Scientist: An arginine on one helix of our target, the bacterial hemoglobin-like protein HbO, reaches toward the backbone of an antibody Fv.

The target is: MVEGRGRSMLLERAEVGIGDVDGLYDEHPYDECHLSAYRARQRGTMIVEYIRYTIDADRANEFTSAYEKASASLRASPHCLSYELSRCTEAPESFILRIVWDSLEGHLQGFRKSAEFRPFLAAIQPYMPNIAEMRHYETTTIDWAR

The starting Fv is: VH: EVQLQQSGPVLVKPGASVKISCKASGYTFTDYSMHWVRQSNGKSLEWIGRIDPGSGDTSYKHNFKDKASLTVDKSSSTAYMELHSLTSEDSAVYYCARDDADYWGQGTTLTVSS VL: QAVVTQESALTTSPGETVTLTCRSSTGKVILFYIVNWVQEKPDHLFTGLIAGNSKRVPGVPARFSGSLIGDKAALTITGAQTEDEAIYFCALEFPDLAVFGGGTKLTVL

This is the structural model for those sequences.
């Protein structure tokens, strides 16, 4: 199998400040992801972001379809090392998005200030009220993968 | 030490254009966007627009799209804002600010008076 | 339409901890902005304090900290000093848009 990246994501947008704000709308790469994760881990600066959503069951397919579209922006970002959207088995209304960034600045200065951020926000904007929590975590040395 | 040094105060008549400069030092000019902001009569701050010095890409608040033009000169590490078709309502103090609003110029007072 | 709201004025005393807040009228949308904090002192002297939600600008005293709390951004001054009397603005930033709050006048008596 080719490199298998997880599906983790980050999101944003709304209108703010003034009434008719320009929309934040407003559209995939690559096999360097393992090298980027390796290098970020070697520097000890890698950041995991978790975003938890509460989504009514009748909107779950709509929500995951919106994130499929939004994931193109994450794939286009050189700072995003992986993403993964998961649904809670005990409480199916709960979803959690896991995004691995090469650094906190890669997320906040790189991705959030990039041209790719606008279409990301446009895709997930309807679900922003459904966010239950959104946090960044510095990785520790405790990890392993089979 | 990051510094943003703006050009001096300007007095012009309605209908004129003016070009305000913002010279950056103490960092790599092309690594950060430059924002322009104004404050009228000590009121809230109003964002005008930004420019990415590396690419020349610009974004403007909708109501400034035809009022302001942002440019850069990479060789002198200087950002410029040209304001067009000035009216007395454009009288304000104008600031450049580096991306994330972390470093600010000293301000340029623009007075538009007949 | 969405607006960015700050307390208009707050009063504190030297040594006290004070928290200034910043929110968008659209609630949790603020989580997707980059939130910056700026201080204005007399004669239009603007100084960045906090960039990128929580990172102190170099040279800013450690008593200033930025955080996101619920659906608000917060600037906390732990152990306020008389020279902290100023107006404090939050700025919410997208790639092609920024919006400033109305500013909080902090008085230290």
């Amino acid at each position: 199998m080719v490199e298998g990246r997880g599906r983790s994501m980050l999101l944003e947008r709304a209108e703010v400040g003034i009434g008719d704000v320009d929309g934040l709308y407003d559209e995939h790469p690559y096999d360097e992801c393992h090298l980027s994760a390796y290098r970020a881990r070697q520097r000890g600066t890698m950041i995991v972001e978790y975003i938890r959503y509460t989504i009514d069951a009748d909107r779950a397919n709509e929500f995951t379809s919106a994130y499929e579209k939004a994931s193109a922006s994450l794939r286009a970002s050189p700072h995003c090392l992986s993403y993964e959207l998961s649904r809670c088995t005990e409480a199916p209304e709960s979803f959690i998005l896991r995004i691995v960034w090469d650094s906190l600045e890669g997320h906040l200065q790189g991705f959030r200030k990039s041209a790719e951020f606008r279409p990301f926000l446009a895709a997930i904007q309807p679900y922003m009220p459904n966010i239950a929590e959104m946090r960044h975590y510095e990785t520790t040395t405790i990890d392993w993968a089979r | 030490e990051v510094q943003l040094q703006q050009s001096g105060p300007v007095l012009v008549k309605p209908g004129a254009s003016v070009k305000i400069s913002c010279k950056a030092s103490g960092y790599t000019f092309t690594d950060y966007s430059m924002h322009w902001v104004r404050q009228s009569n000590g009121k809230s701050l109003e964002w005008i627009g930004r420019i990415d010095p590396g690419s020349g890409d610009t974004s403007y608040k909708h109501n400034f799209k035809d009022k302001a033009s942002l440019t850069v000169d990479k060789s002198s590490s200087t950002a410029y804002m040209e304001l067009h078709s000035l009216t007395s309502e454009d009288s304000a103090v104008y600031y450049c600010a580096r991306d994330d609003a972390d470093y600010w110029g000293q301000g340029t007072t623009l007075t538009v008076s007949s | 339409q969405a607006v960015v709201t700050q307390e208009s004025a707050l009063t504190t005393s030297p040594g006290e901890t004070v928290t200034l807040t910043c929110r968008s009228s659209t609630g949790k949308v603020i989580l997707f902005y980059i939130v910056n904090w700026v201080q204005e002192k007399p004669d239009h002297l603007f100084t960045g304090l906090i960039a990128g939600n929580s990172k102190r600008v170099p040279g800013v005293p450690a008593r200033f900290s930025g955080s996101l709390i619920g659906d608000k951004a917060a600037l906390t001054i732990t152990g306020a000093q008389t020279e902290d009397e100023a107006i404090y603005f939050c700025a919410l930033e997208f790639p092609d848009l920024a919006v400033f709050g109305g500013g909080t006048k902090l008085t230290v008596l």

How do they meet?

Colleague: Every structure and outcome here is a prediction, with nothing measured. Numbering runs sequentially along each chain; HC and LC mark the antibody's heavy and light chains, and unmarked residues are the target's. That arginine, Arg112, hydrogen-bonds to the backbone of LC Leu31, LC Phe32 and LC Tyr33 in CDR-L1. Nearby lie a hydrophobic patch, running from Phe117 to Met134, and the charged Glu105, Lys113 and Arg118.

Scientist: The first step is LC Y33F. What happens?

Colleague: It is predicted to be neutral, so the starting design stays. The pose shifts, but the bond to Arg112 survives. It uses the backbone, which suggests the tyrosine hydroxyl is dispensable.

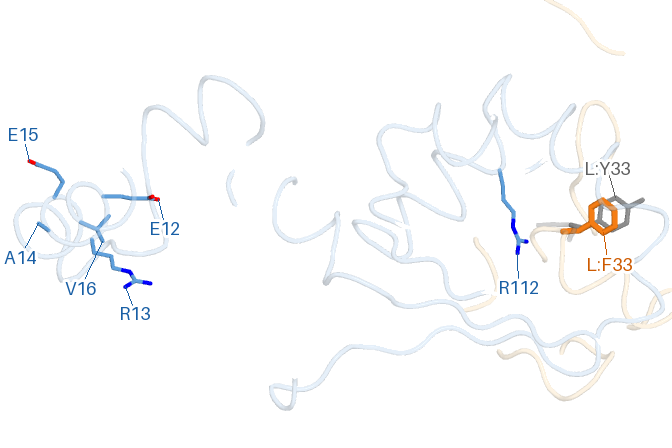
LC Y33F near Arg112 and Glu15, with the old side chain gray, the new one orange and target residues blue. Each close-up shows one of several predicted models, with close polar atoms joined by dashes; some don't hold up in repeat predictions, and the text doesn't count them.

Scientist: And LC Y33E with LC V99I?

Colleague: That pair scores far below the start. No reliable pose emerges to show whether the Arg112 bond survives. LC Val99, in CDR-L3, had no stable contact, but either swap could be responsible.

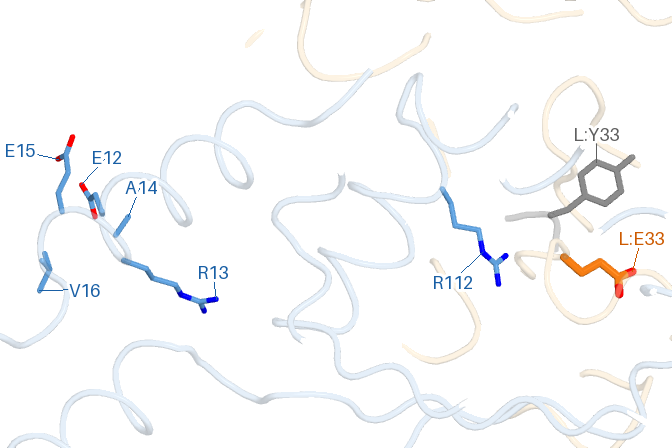
LC Y33E near Arg112 and Glu15.

Scientist: What about LC I34F?

Colleague: It is predicted to be deleterious. LC Ile34 nestles against Leu108, Arg112 and Lys113, whereas the variant has no dependable placement. A rigid ring may not fit there.

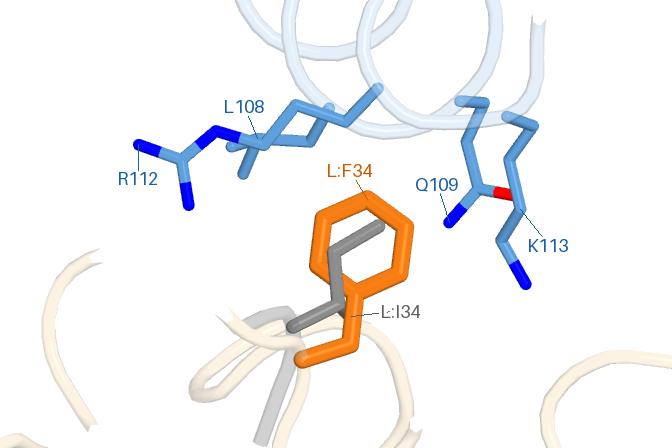
LC I34F among Leu108, Arg112 and Lys113.

Scientist: How does LC D96A fare, in CDR-L3?

Colleague: It scores far below the start. Alanine cannot make the aspartate's salt bridge to Arg118, and the pose becomes uncertain, so that charge pair probably anchors the loop.

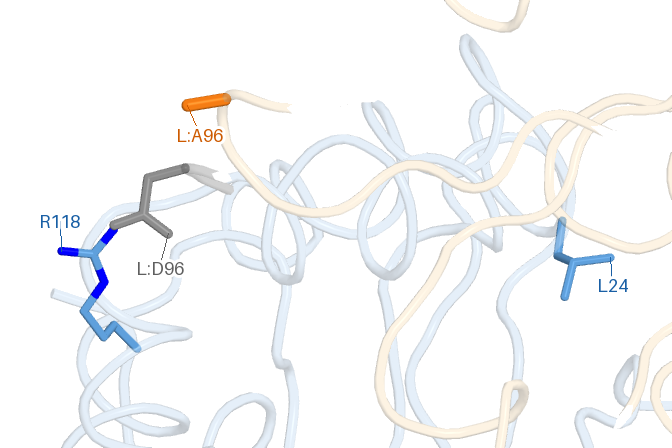
LC D96A beside Arg118.

Scientist: Suppose we combine LC L31H, F32L and I34P.

Colleague: The predicted effect is strongly deleterious, with no trustworthy pose. LC Leu31 touched Met134, and LC Phe32 lay against Leu121, Met128, Ile131 and Met134. Proline at LC 34 might also distort the loop holding Arg112, but the effects cannot be separated.

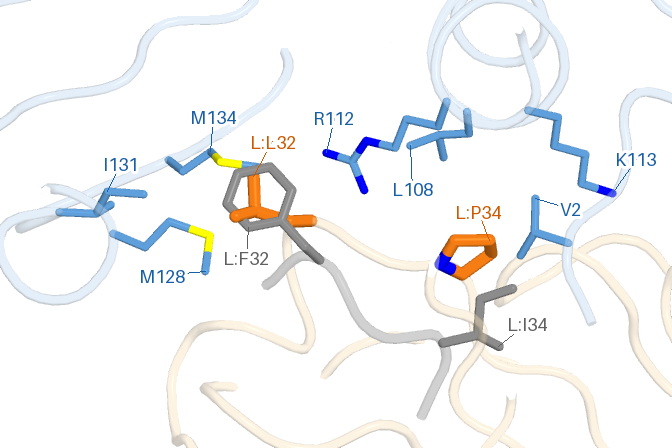
LC F32L and I34P with Leu108, Arg112, Met128 and Met134.

Scientist: What does HC D100N do in CDR-H3?

Colleague: It is predicted to be beneficial and becomes the best design so far. Aspartate hydrogen-bonded to Gln109 and formed a salt bridge with Lys113; asparagine hydrogen-bonds to both in a shifted pose. Lys113 already pairs with HC Asp99 and LC Glu93, so another negative charge may have been surplus.

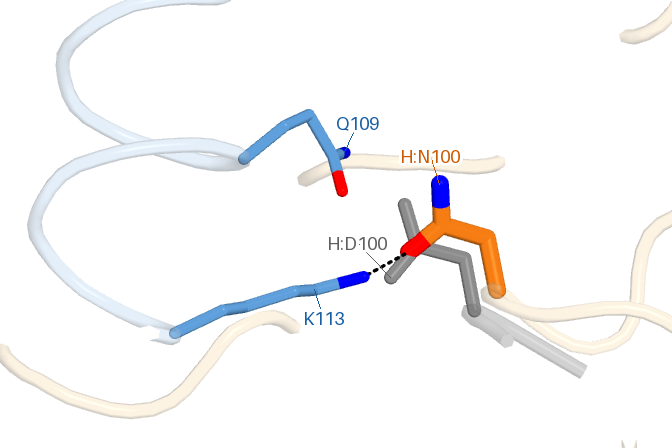
HC D100N with Gln109 and Lys113.

Scientist: On that background, what of LC G52D, K55R and F94I?

Colleague: Together they score far below it, and the complex cannot be placed with confidence. In CDR-L2, LC Gly52 grazed Leu108 and Gln109, while LC Lys55 paired with Glu105. LC Phe94 rested on Phe117 and Leu121. Aspartate might crowd the glycine's space, though no swap is isolated.

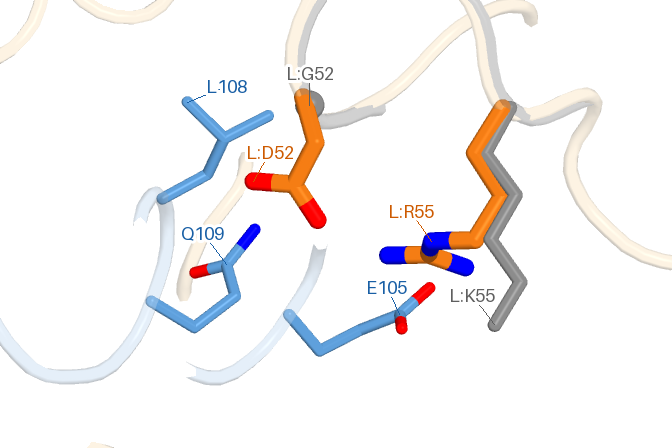
LC K55R and G52D, laid onto the earlier pose, near Glu105, Leu108 and Gln109.

Scientist: And HC Y32D with LC P95L?

Colleague: This step is predicted to be neutral, so neither swap is kept. HC 32, in CDR-H1, makes no lasting contact either way. LC Leu95 extends the proline's contact with Phe117 to Arg118 and Leu121, without a net gain for the pair.

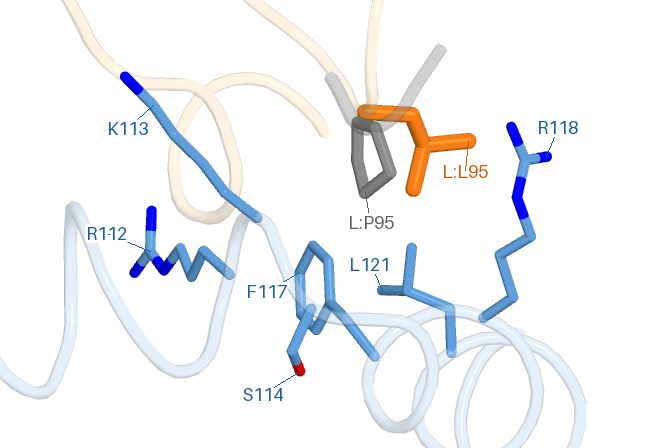
LC P95L near Phe117, Arg118 and Leu121.

Scientist: What if HC Y32D comes with LC V29E?

Colleague: That scores above the best design so far, and both swaps carry forward. LC Glu29 leans on Met128 just as valine did, and HC Asp32 still has no steady partner. The contacts don't explain the gain.

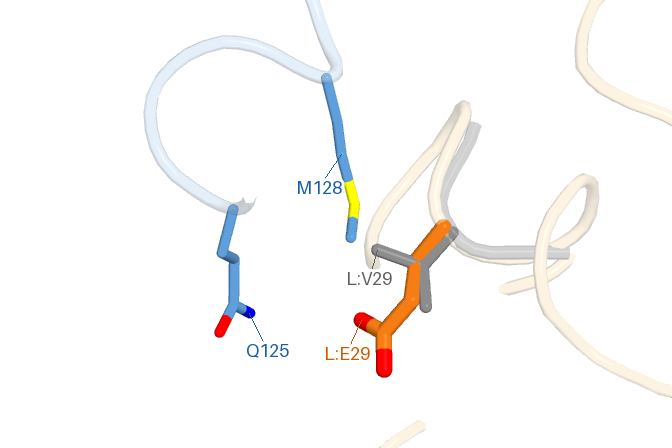
LC V29E beside Gln125 and Met128.

Scientist: Next come LC L31N, F32Y and Y33H.

Colleague: They are predicted to be highly deleterious. The pose moves, and these positions all lose their bonds to Arg112. LC Asn31 only brushes the target, LC Tyr32 keeps just Met128 and Ile131, and LC Glu29 leaves Met128. New contacts, including LC Gly70's backbone bond to Arg135, don't compensate. This patch probably suits less polar side chains.

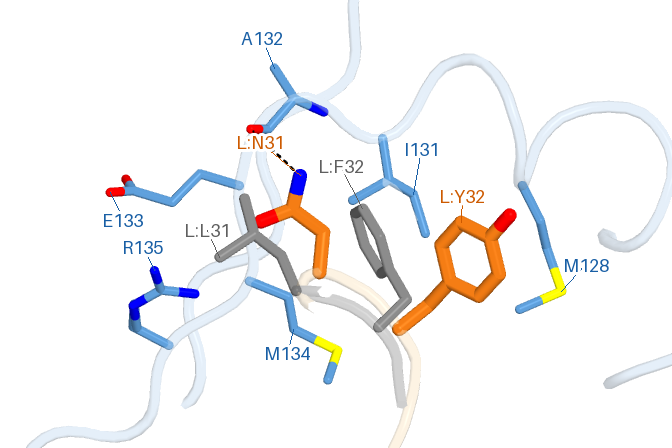
LC F32Y and L31N near Met128, Ile131 and Met134, with the old binder laid onto the new pose.

Scientist: How about LC I34K?

Colleague: It scores far below the best design so far, with no reliable pose. Lysine would put positive charge beside Arg112 and Lys113. Given the phenylalanine result too, this spot seems to prefer a compact, nonpolar side chain.

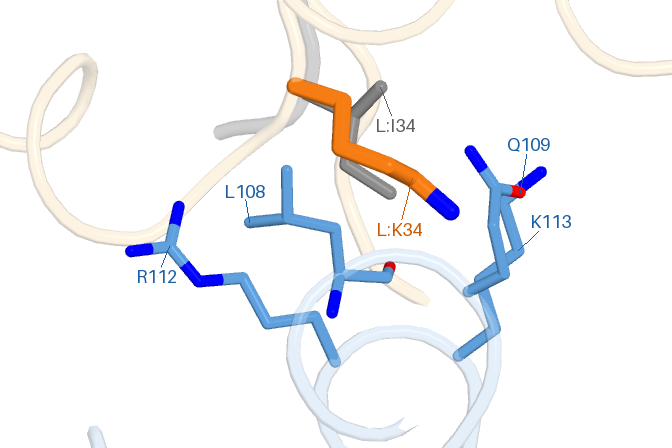
LC I34K, laid onto the earlier pose, with Leu108, Arg112 and Lys113.

Scientist: And HC N100T?

Colleague: The prediction is deleterious. The pose shifts, and threonine merely skims Gln109, losing asparagine's hydrogen bonds to it and Lys113. It probably lacks the reach of both asparagine and aspartate.

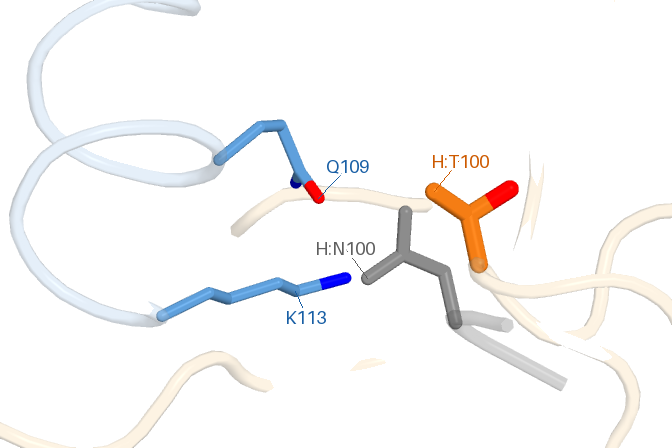
HC N100T with Gln109 and Lys113.

Scientist: What does LC P95W give?

Colleague: A design that scores below the best so far. In a shifted pose, tryptophan leaves Phe117, hydrogen-bonds to the Ser114 backbone and lies against Ser114, Ala115 and Arg118. It may be too bulky for the spot proline and leucine occupy.

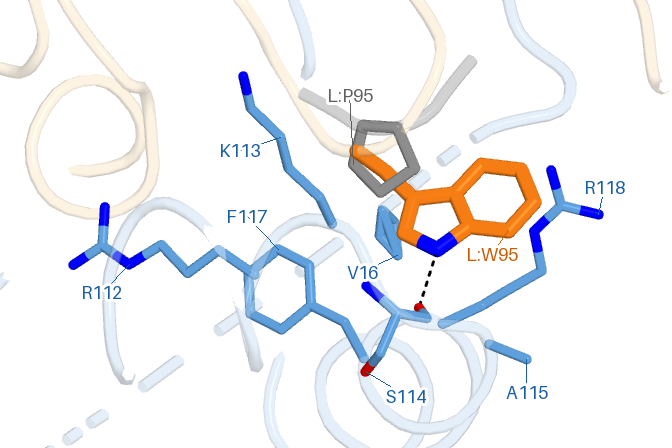
LC P95W near Ser114, Phe117 and Arg118, with the old binder laid onto the new pose.

Scientist: Now take LC F94L, P95L and L97K.

Colleague: This combination is predicted to be beneficial and becomes the best design so far. LC Phe94 had come to graze only Phe117, whereas leucine settles against Phe117 and Leu121. LC Leu95 again adds Arg118 and Leu121. LC 97 still lacks a steady contact, and LC Ile34 loses Leu108. The leucines may fit the helix better together, but no single swap earns the credit.

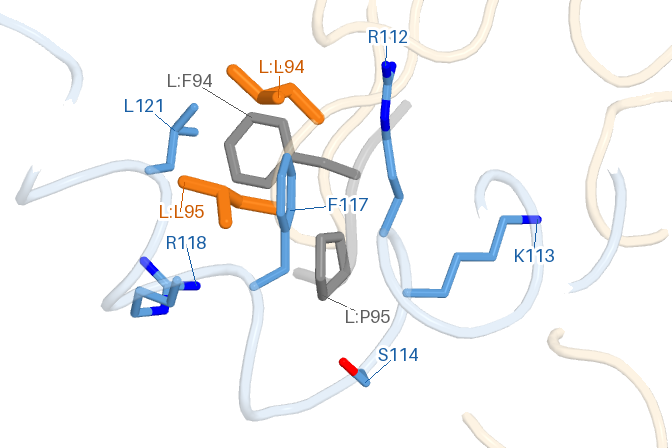
LC P95L and F94L with Phe117, Arg118 and Leu121.

Scientist: From there, what about LC F32L, Y33R and L95N?

Colleague: They score far below it. The backbone bonds to Arg112 persist in a shifted pose, but LC Leu32 gives up Phe117, Leu121, Ile124 and Ile131, and LC Asn95 hardly meets the helix. LC Ile34 regains Leu108 and LC Leu68's backbone bonds to Arg135, yet the lost hydrophobic packing seems to matter more.

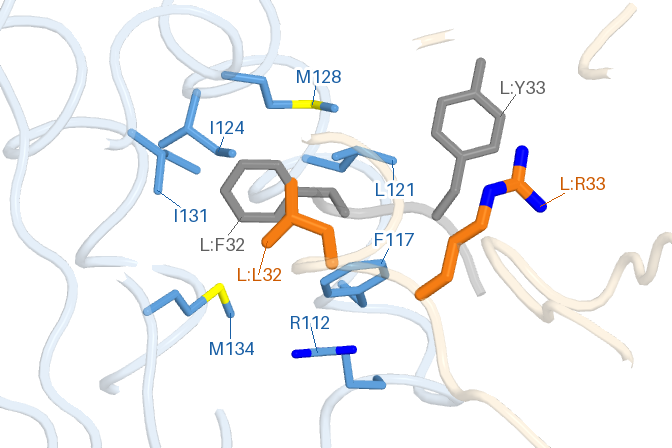
LC F32L and Y33R with Arg112, Phe117, Met128 and Met134.

Scientist: And HC D99S with LC F32L and S54H?

Colleague: Severely deleterious, by the prediction. HC Ser99 loses the salt bridge to Lys113, and LC Ile34 also leaves that lysine. LC Leu32 again covers only Met128 and Met134 within the patch. LC His54 sits more firmly on Leu104 than serine did, but evidently cannot offset the losses.

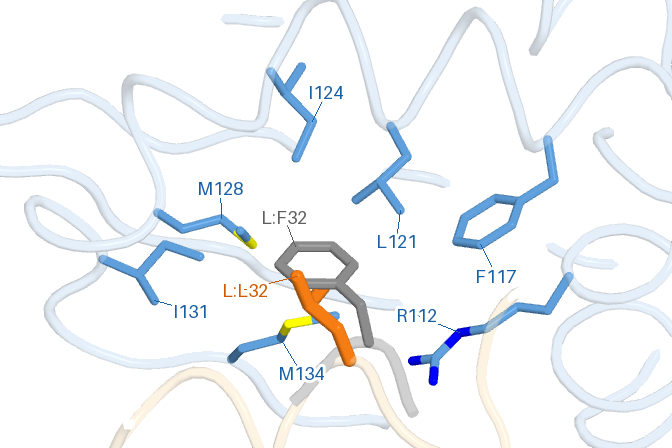
LC F32L with Arg112, Leu121, Met128 and Met134.

Scientist: What happens with LC L94M and L95T?

Colleague: The pair scores below the best design so far. The pose shifts, and LC Met94 keeps Leu121 but loses Phe117. LC Thr95 trades leucine's packing for a hydrogen bond to the Arg112 backbone, apparently a poor exchange.

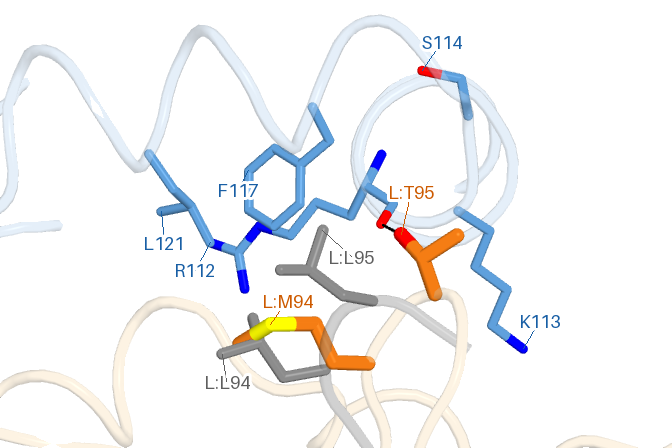
LC L95T and L94M near Arg112, Phe117 and Leu121, with the old binder laid onto the new pose.

Scientist: Which design comes out best overall?

Colleague: The one carrying HC Y32D and D100N with LC V29E, F94L, P95L and L97K. It scores far above the start, and its predicted interface is confident.

Its sequence is: VH: EVQLQQSGPVLVKPGASVKISCKASGYTFTDDSMHWVRQSNGKSLEWIGRIDPGSGDTSYKHNFKDKASLTVDKSSSTAYMELHSLTSEDSAVYYCARDNADYWGQGTTLTVSS VL: QAVVTQESALTTSPGETVTLTCRSSTGKEILFYIVNWVQEKPDHLFTGLIAGNSKRVPGVPARFSGSLIGDKAALTITGAQTEDEAIYFCALELLDKAVFGGGTKLTVL

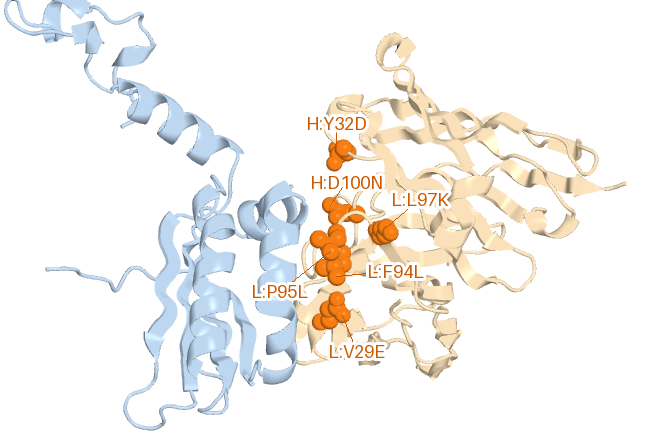
The final complex, with the target pale blue, the binder pale orange and changed side chains as orange spheres.

Scientist: So what does this target want from a binder?

Colleague: The predictions favor a CDR-L1 backbone that receives Arg112 at LC 31 to 33, with leucine at LC 31 and phenylalanine at LC 32 spread across the hydrophobic patch. LC 33 accepts tyrosine or phenylalanine, and LC 34 suits isoleucine. Leucines at LC 94 and 95 cover Phe117 and Leu121.

Around that core, the best design offers acids to the basic residues: LC Asp96 for Arg118, and HC Asp99 and LC Glu93 for Lys113. LC Lys55 pairs with Glu105, and a neutral amide at HC 100 links Gln109 and Lys113.

The predictions disfavor bulk or positive charge at LC 34, tryptophan at LC 95, threonine at HC 100 and removing the acid at LC 96. On the weaker evidence of combined swaps, they also disfavor replacing LC Phe32 or putting polar side chains against the hydrophobic patch at LC 31 and 95.